The target was a pyridoxamine 5'-phosphate oxidase putative domain-containing protein from Enterococcus.

Target sequence: MNTYETMHKLIQISQTFLISTIDVRGFPTTIVVSPPLQRDGIQMMTFYLNGNGESVENIIRDGKGSVCCYREKSYQSLSLKGKFSIRPFSEEDRALLNQYQLKLDHEEPVTVVFETMIAKVHAEGRTVNLVL

Starting antibody Fv, numbered sequentially along each chain: VH: DVQLQESGPSLVKPSQTLSLTCSVTGDSVTRNSWSWIRKFPGNRLEYMGYVTSKGDTLYNPSLKSRISITRDTSKNQYYLDLNSVTTEDTATYYCANLTLKYWGQGTLVTVSA VL: DIVLTQSPATLSVTPGNSVSLSCRASQSVLYNLHWYQQKSHESPRLLIKFAVVRISGIPSRFSGSGSGTDFTLSINSVETEDFGMYFCQQRHLGSYTFGGGTKLEIK

Computed backbone of the complex, before any changes:
């Protein structure tokens, strides 16, 4: 299985994702989020967030960040470095929410877009870095 | 349900420190980020800065040598101190949350000898 | 600093007519552009967030459009309570600036 297939599969099966943003002091803020609403391979993915949250405040100030997911059973992980941005939460985005996200019912929902610049995948005891 | 109210002097002499209080009800000063904004004569608005829920601050660079934003969690208040004021600091001062959805009613501060 | 230029500075309109207010940013702010109304002796009132999202309780005659550098606030069929100042505001890359405002007044 090639590196891109491994990354795609790992994203596809992951139930939780970690996203990290940069706070006002330059430290990472990491939160656990649901899987992406939409994606284009590993190049771009969107997330459902609370617009009143610290992560959105951080993204507006500095879009640099990361997205991570892993599978403990197979000792696989994916770490993406790139840029976040904010766009309006649409009716199309709302139609893609899962049952848990519907129960969250964020008062100030936003769609967070992540564009990948560097991917790092660990699988089968090896680590591969890709620049996109 | 969130309410903000400015208080402080309406007249300050040049070279003194302008000090204002914002009282917050319906939310905690440690739960959100809180801002100060001012409106000059002639309807020009200037964002002055904010304090985060964790107490960190970010200031407008044009003011950073003169401005301080602090808070008192026991009183559920946050404060603006603006040092070395001149007549050009005459404005209506507002407190607001970070996203500028909730605003105080504003307080006019005149800097005059 | 990201400069927001609002035009026109003053807009005279007869109630019932529609108007558009312009805000241009000196560089892209993506969707991080917000619109406020301020009537005499009142605090600013948030109308539109993220360029296009109308705030709950704001009449449907208000709408926002645009992204990047060019933004528009539209008021369809202006009512007498709509007269006052309108400001755009951006919060992009740690920069927080307001436009100079557009005064909407009765013709």
């Amino acid at each position: 299985m090639n590196t891109y297939e491994t990354m795609h599969k790992l994203i596809q099966i992951s139930q939780t994702f970690l996203i990290s943003t940069i706070d006002v002091r330059g430290f990472p803020t990491t939160i656990v989020v649901s899987p992406p609403l939409q994606r284009d391979g590993i190049q771009m993915m969107t997330f459902y967030l609370n617009g009143n949250g610290e992560s959105v405040e951080n993204i507006i100030r500095d879009g640099k960040g990361s997205v991570c997911c892993y599978r403990e059973k197979s000792y696989q992980s994916l770490s993406l470095k790139g840029k976040f941005s904010i766009r309006p939460f649409s009716e199309e985005d709302r139609a893609l929410l899962n049952q848990y996200q519907l129960k969250l019912d964020h008062e100030e929902p936003v769609t967070v877009v992540f564009e990948t610049m560097i991917a790092k995948v660990h699988a089968e005891g090896r680590t591969v870095n890709l620049v996109l | 349900d969130v309410q903000l109210q400015e208080s402080g002097p309406s007249l300050v002499k040049p070279s003194q420190t302008l000090s204002l209080t914002c009282s917050v009800t319906g939310d905690s000063v440690t739960r959100n980020s809180w801002s100060w904004i001012r409106k000059f004569p002639g309807n020009r608005l200037e964002y002055m800065g904010y304090v985060t829920s964790k107490g960190d601050t970010l200031y407008n660079p044009s003011l950073k040598s003169r401005i301080s934003i602090t808070r008192d969690t026991s009183k559920n208040q946050y404060y603006l101190d603006l040092n070395s004021v001149t007549t050009e600091d005459t404005a209506t001062y507002y407190c607001a949350n970070l996203t500028l959805k909730y605003w105080g009613q504003g307080t006019l501060v005149t800097v005059s000898a | 600093d990201i400069v927001l230029t609002q035009s026109p500075a003053t807009l005279s309109v007869t109630p019932g007519n529609s108007v558009s207010l312009s805000c241009r940013a000196s560089q892209s702010v993506l969707y991080n552009l917000h619109w406020y109304q301020q009537k005499s002796h009142e605090s600013p009132r948030l109308l539109i967030k993220f360029a296009v999202v109308r705030i709950s309780g704001i009449p449907s005659r208000f709408s926002g459009s645009g992204s990047g550098t060019d933004f528009t606030l539209s008021i369809n069929s202006v009512e007498t309570e709509d007269f006052g100042m309108y400001f755009c505001q951006q919060r992009h890359l740690g920069s927080y600036t307001f436009g100079g405002g557009t005064k909407l007044e009765i013709k």

All structures and effects on binding described here were computed predictions, and none came from an experiment.

The first candidate carried three mutations: L to R at VH position 58, K to S at VL position 49, and V to L at VL position 53. In the starting design, VH L58 lay against target R61, the framework residue VL K49 formed a salt bridge with target E108, and VL V53 rested on target P88. The combination seemed to hurt predicted binding severely, and the starting design remained the current lead. No reliable binding arrangement emerged, so new contacts could not be assigned. Placing one arginine beside another and removing a salt bridge were both plausible liabilities, but their effects could not be separated.

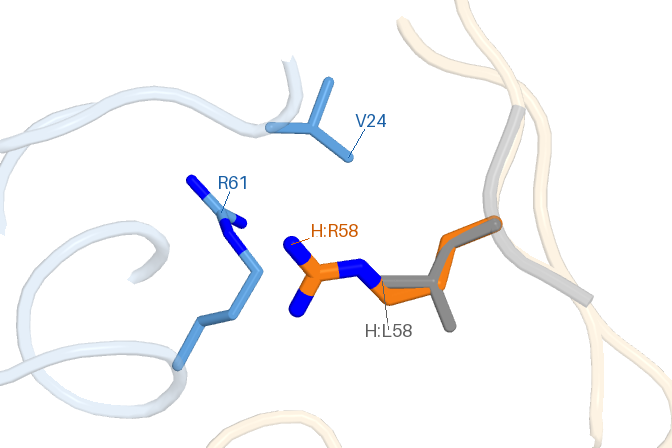
VH L58R overlaid on the starting pose near target V24 and R61, with the old side chain gray, the new one orange and target residues blue. Each close-up shows one of several predicted models, with close polar atoms joined by dashes; only those that persist from model to model count as bonds in the text.

The next candidate changed Y to R at VH position 50 and L to F at VL position 93. VH Y50 had hydrogen-bonded to target R61, while the backbone of VL L93 had bonded to that of target I60. With these mutations introduced, predicted affinity fell steeply, and the pair was discarded. The model could not place the antibody with confidence. The new arginine may have repelled target R61, and the bulkier phenylalanine may have disturbed the close approach that a backbone hydrogen bond requires.

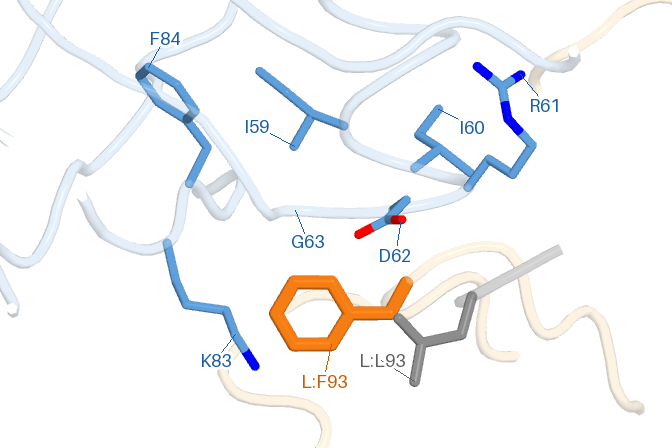
VL L93F beside the target stretch from I59 to G63, with target K83 and F84 also drawn.

A single mutation followed, Y to Q at VH position 50, again replacing the CDR-H2 partner of target R61. In terms of modelled binding, it made the antibody far inferior to the current lead and was dropped. The complex was too uncertain to interpret in detail. Glutamine is uncharged and can form hydrogen bonds, so polarity alone was evidently insufficient here. The reach or aromatic ring of tyrosine probably mattered too.

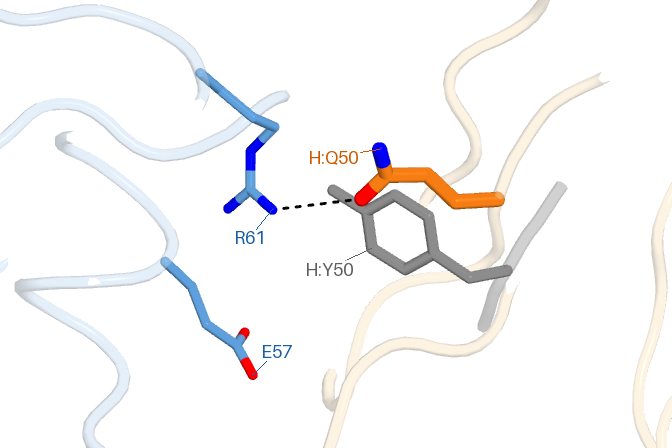
VH Y50Q with target E57 and R61.

The fourth candidate combined L to V at VH position 98, R to S at VL position 91, and L to R at VL position 93. VH L98 had leaned against target E57, and both VL residues had met target I60, R91 through packing and L93 through its backbone. Together these mutations greatly weakened the predicted interaction, and none was kept. Again no dependable pose was found. Two shorter side chains may have left gaps, and VL R93 may have brought positive charge too near target R61.

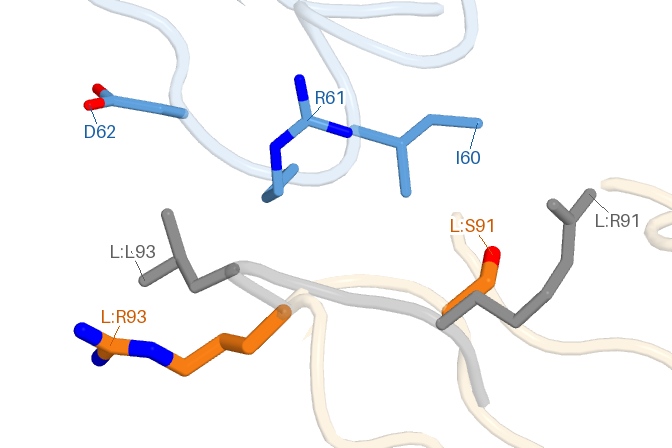
VL L93R and R91S overlaid on the earlier pose, with target I60, R61 and D62.

Next came K to R at VL position 49, where lysine had paired with target E108. This variant gained predicted affinity and became the current lead. The arginine retained the salt bridge, settled against target E108, and hydrogen-bonded to the backbone of target E108 and P109. Its broad guanidinium group offers more hydrogen-bond donors than lysine's amine, which probably let it engage the acid and the neighbouring backbone together.

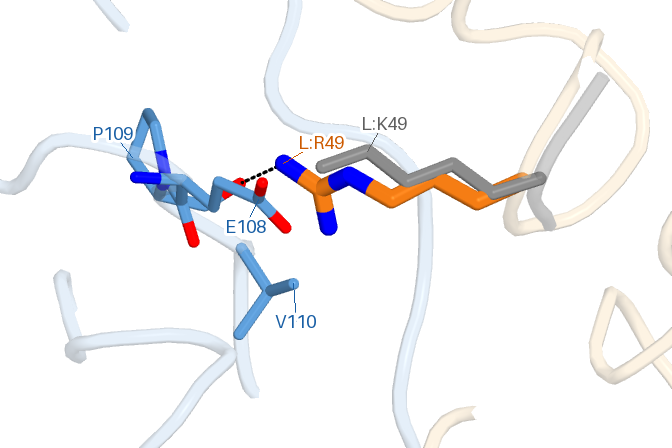
VL K49R with target E108, P109 and V110.

The sixth candidate changed Y to F at VH position 50 and R to Q at VL position 49. These residues had supplied the hydrogen bond to target R61 and the contacts with target E108 and P109, respectively. The computed verdict was strongly destabilizing for binding, so the lead kept both residues. No convincing complex was obtained. Phenylalanine lacks tyrosine's hydroxyl and glutamine lacks arginine's charge, and either loss, or both, could have been responsible.

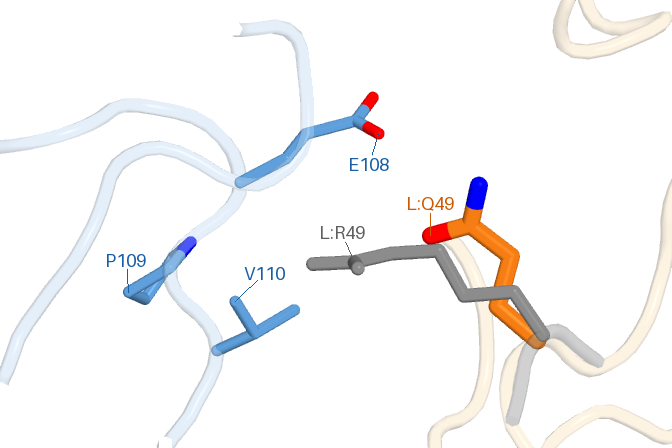
VL R49Q overlaid on the earlier pose, with target E108, P109 and V110.

The following mutation was S to R at VH position 53, a CDR-H2 site that had made no consistent contact with the target. The change seemed to help binding in the model and was carried forward. VH R53 formed a salt bridge with target E57, lay along target E54, and hydrogen-bonded to the backbone of target N52. A long, positively charged side chain could apparently reach an acidic helix surface that serine was too short to use.

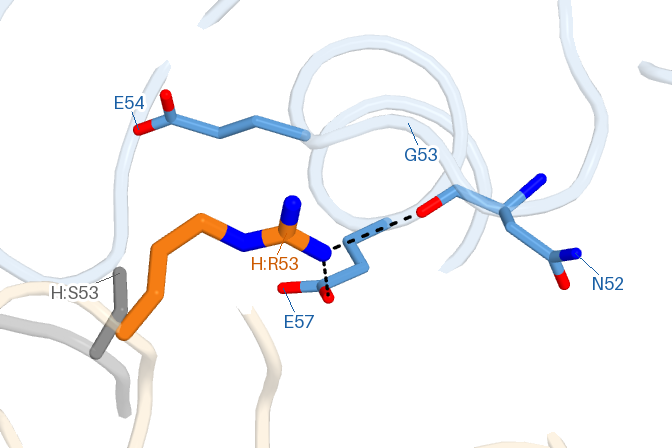
VH S53R with target N52, G53, E54 and E57.

The eighth candidate changed L to E at VL position 30 and H to F at VL position 92. The original residues only grazed the target, L30 at S85 and H92 at I60. With the pair introduced, predicted affinity rose, and this candidate became the current lead. The replacements made the same marginal contacts as before, which left the gain unexplained. Neither mutation could be credited individually.

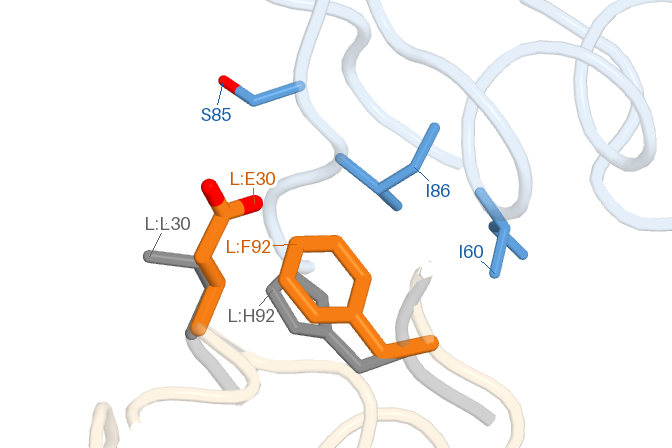
VL L30E and H92F with target I60, S85 and I86.

Then came T to S at VH position 99, where threonine had brushed target N52. In modelled binding, this candidate was about on par with the current lead, which retained threonine. Serine brushed the same target residue, suggesting that threonine's extra methyl group contributed little.

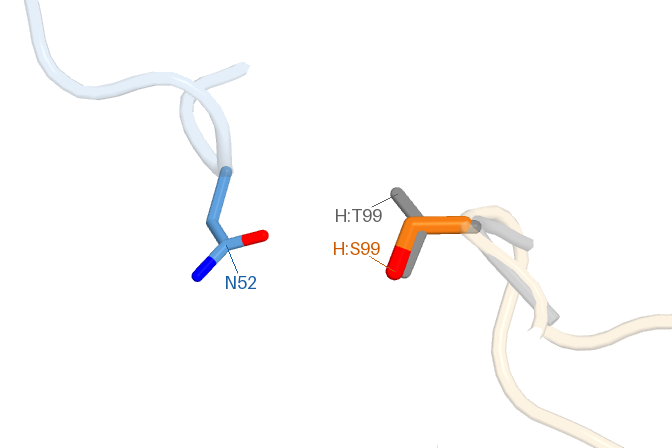
VH T99S with target N52.

The tenth candidate changed Y to I at VL position 31 and F to M at VL position 50. VL Y31 had covered target R87 and P88, while VL F50 sat against target I60, I86 and V110. The substitutions sharply weakened the predicted interaction and were set aside. The antibody no longer had a well-defined placement. Both replacements were hydrophobic, so the shape and area of at least one aromatic ring may have mattered more than nonpolar character alone.

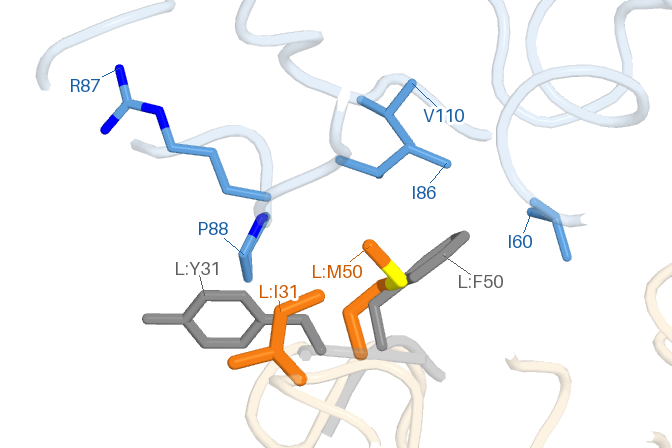
VL F50M and Y31I with target I60, I86, R87, P88 and V110.

Another candidate combined L to N at VH position 98, T to S at VH position 99, and V to T at VL position 53. The old residues had, respectively, leaned on target E57, skimmed target N52 and rested on target P88. This variant gained affinity in the prediction, and all three mutations entered the current lead. VH N98 now hydrogen-bonded to target E57, VH S99 still skimmed target N52, and VL T53 touched target P88 only lightly. Elsewhere, VH K101 gained packing against target E108. Giving a carboxylate a polar partner in place of leucine was a plausible source of the improvement, especially as the serine had been neutral alone, but the asparagine was never tested separately.

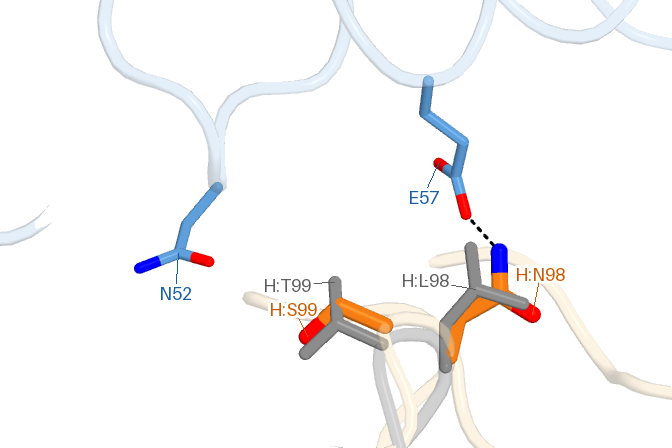
VH T99S and L98N with target N52 and E57.

The twelfth candidate changed T to S at VH position 57, which had made glancing contact with target V24. The computed verdict was roughly neutral for binding, and the mutation was not adopted. Serine made no persistent contact with the target, so the original one had probably been dispensable.

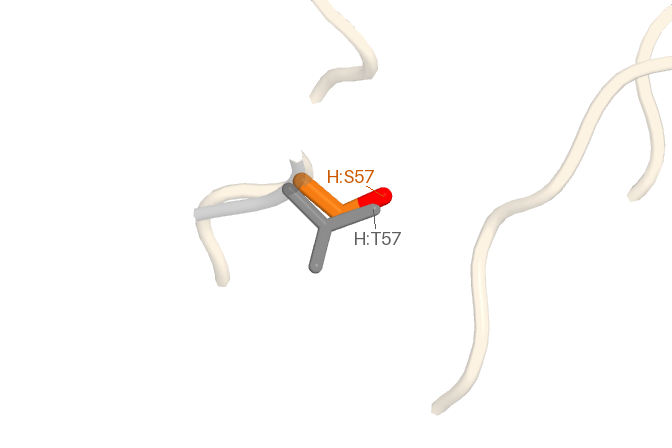
VH T57S, with no target residue near enough to be drawn.

Next was K to D at VH position 54, where lysine had formed a salt bridge with target E54. The change seemed to do little to predicted binding, and the lead kept its lysine. The aspartate lost the salt bridge and sat near the like charges of target D23 and E54, so the contacts did not account for the tolerance. Solvent may have screened these charges, or the neighbouring VH R53 may have offset them.

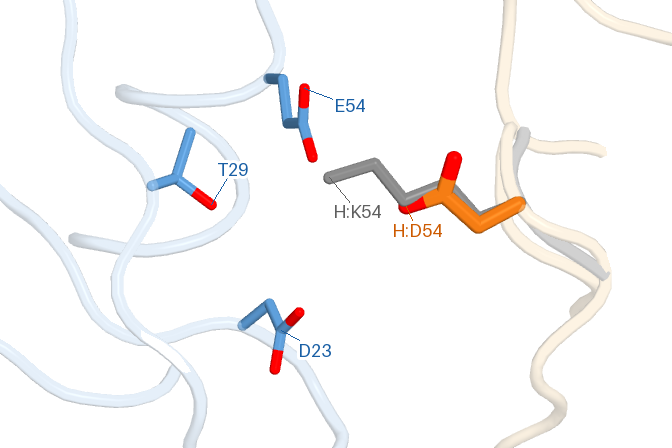
VH K54D with target D23, T29 and E54.

A further candidate changed R to K at VL position 49 and V to A at VL position 52. VL R49 had engaged target E108 and the backbone of target P109, and VL V52 had sat against target P88. With both introduced, predicted affinity fell, and the current lead stood. Lysine preserved the salt bridge and packing at target E108 but lost the backbone hydrogen bond, while alanine scarcely reached target P88. The earlier gain from arginine suggested that reversing it cost something, although the smaller alanine may have contributed as well.

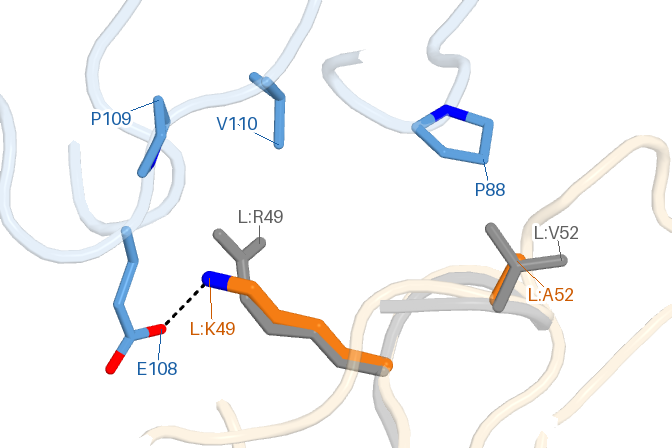
VL R49K and V52A with target P88, E108, P109 and V110.

The best design overall was the eleventh candidate, which carried VH S53R, L98N and T99S together with VL L30E, K49R, V53T and H92F. It was predicted to bind far better than the starting design, through a confidently modelled interface.

Final sequences: VH: DVQLQESGPSLVKPSQTLSLTCSVTGDSVTRNSWSWIRKFPGNRLEYMGYVTRKGDTLYNPSLKSRISITRDTSKNQYYLDLNSVTTEDTATYYCANNSLKYWGQGTLVTVSA VL: DIVLTQSPATLSVTPGNSVSLSCRASQSVEYNLHWYQQKSHESPRLLIRFAVTRISGIPSRFSGSGSGTDFTLSINSVETEDFGMYFCQQRFLGSYTFGGGTKLEIK

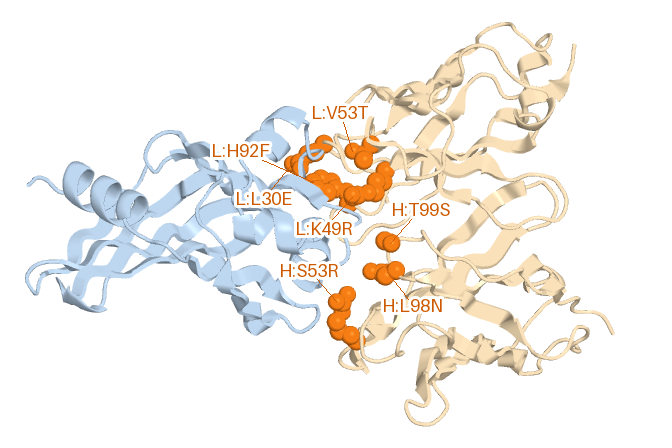
The final complex, with the target pale blue, the binder pale orange and the side chains that differ from the start shown as orange spheres.

For this target, the predictions favored positive and polar partners for two acidic regions. On the helix bearing target E54 and E57, arginine at VH 53 was supported by its own single mutation, and VH S33 and N98 added hydrogen bonds to target E57. At the loop bearing target E107 and E108, VH K101 supplied salt bridges, while VL 49 favored an arginine that could also reach the backbone of target P109. Not every charge pair mattered equally, since VH 54 tolerated reversal, and VH 57 and 99 likewise tolerated serine.

Elsewhere, the predictions favored keeping tyrosine at VH 50 for target R61, aromatic rings at VL 31 and 50 over target R87, P88, I60, I86 and V110, and valine at VL 52 against target P88. VL L93 held a backbone hydrogen bond to target I60, and VH D56 lay against target V24 and R25. The changes to avoid were replacing VH Y50 and, on the less direct evidence of combined mutations, neutralizing VL 49, removing those VL rings, substituting VL L93 or placing arginine close to target R61.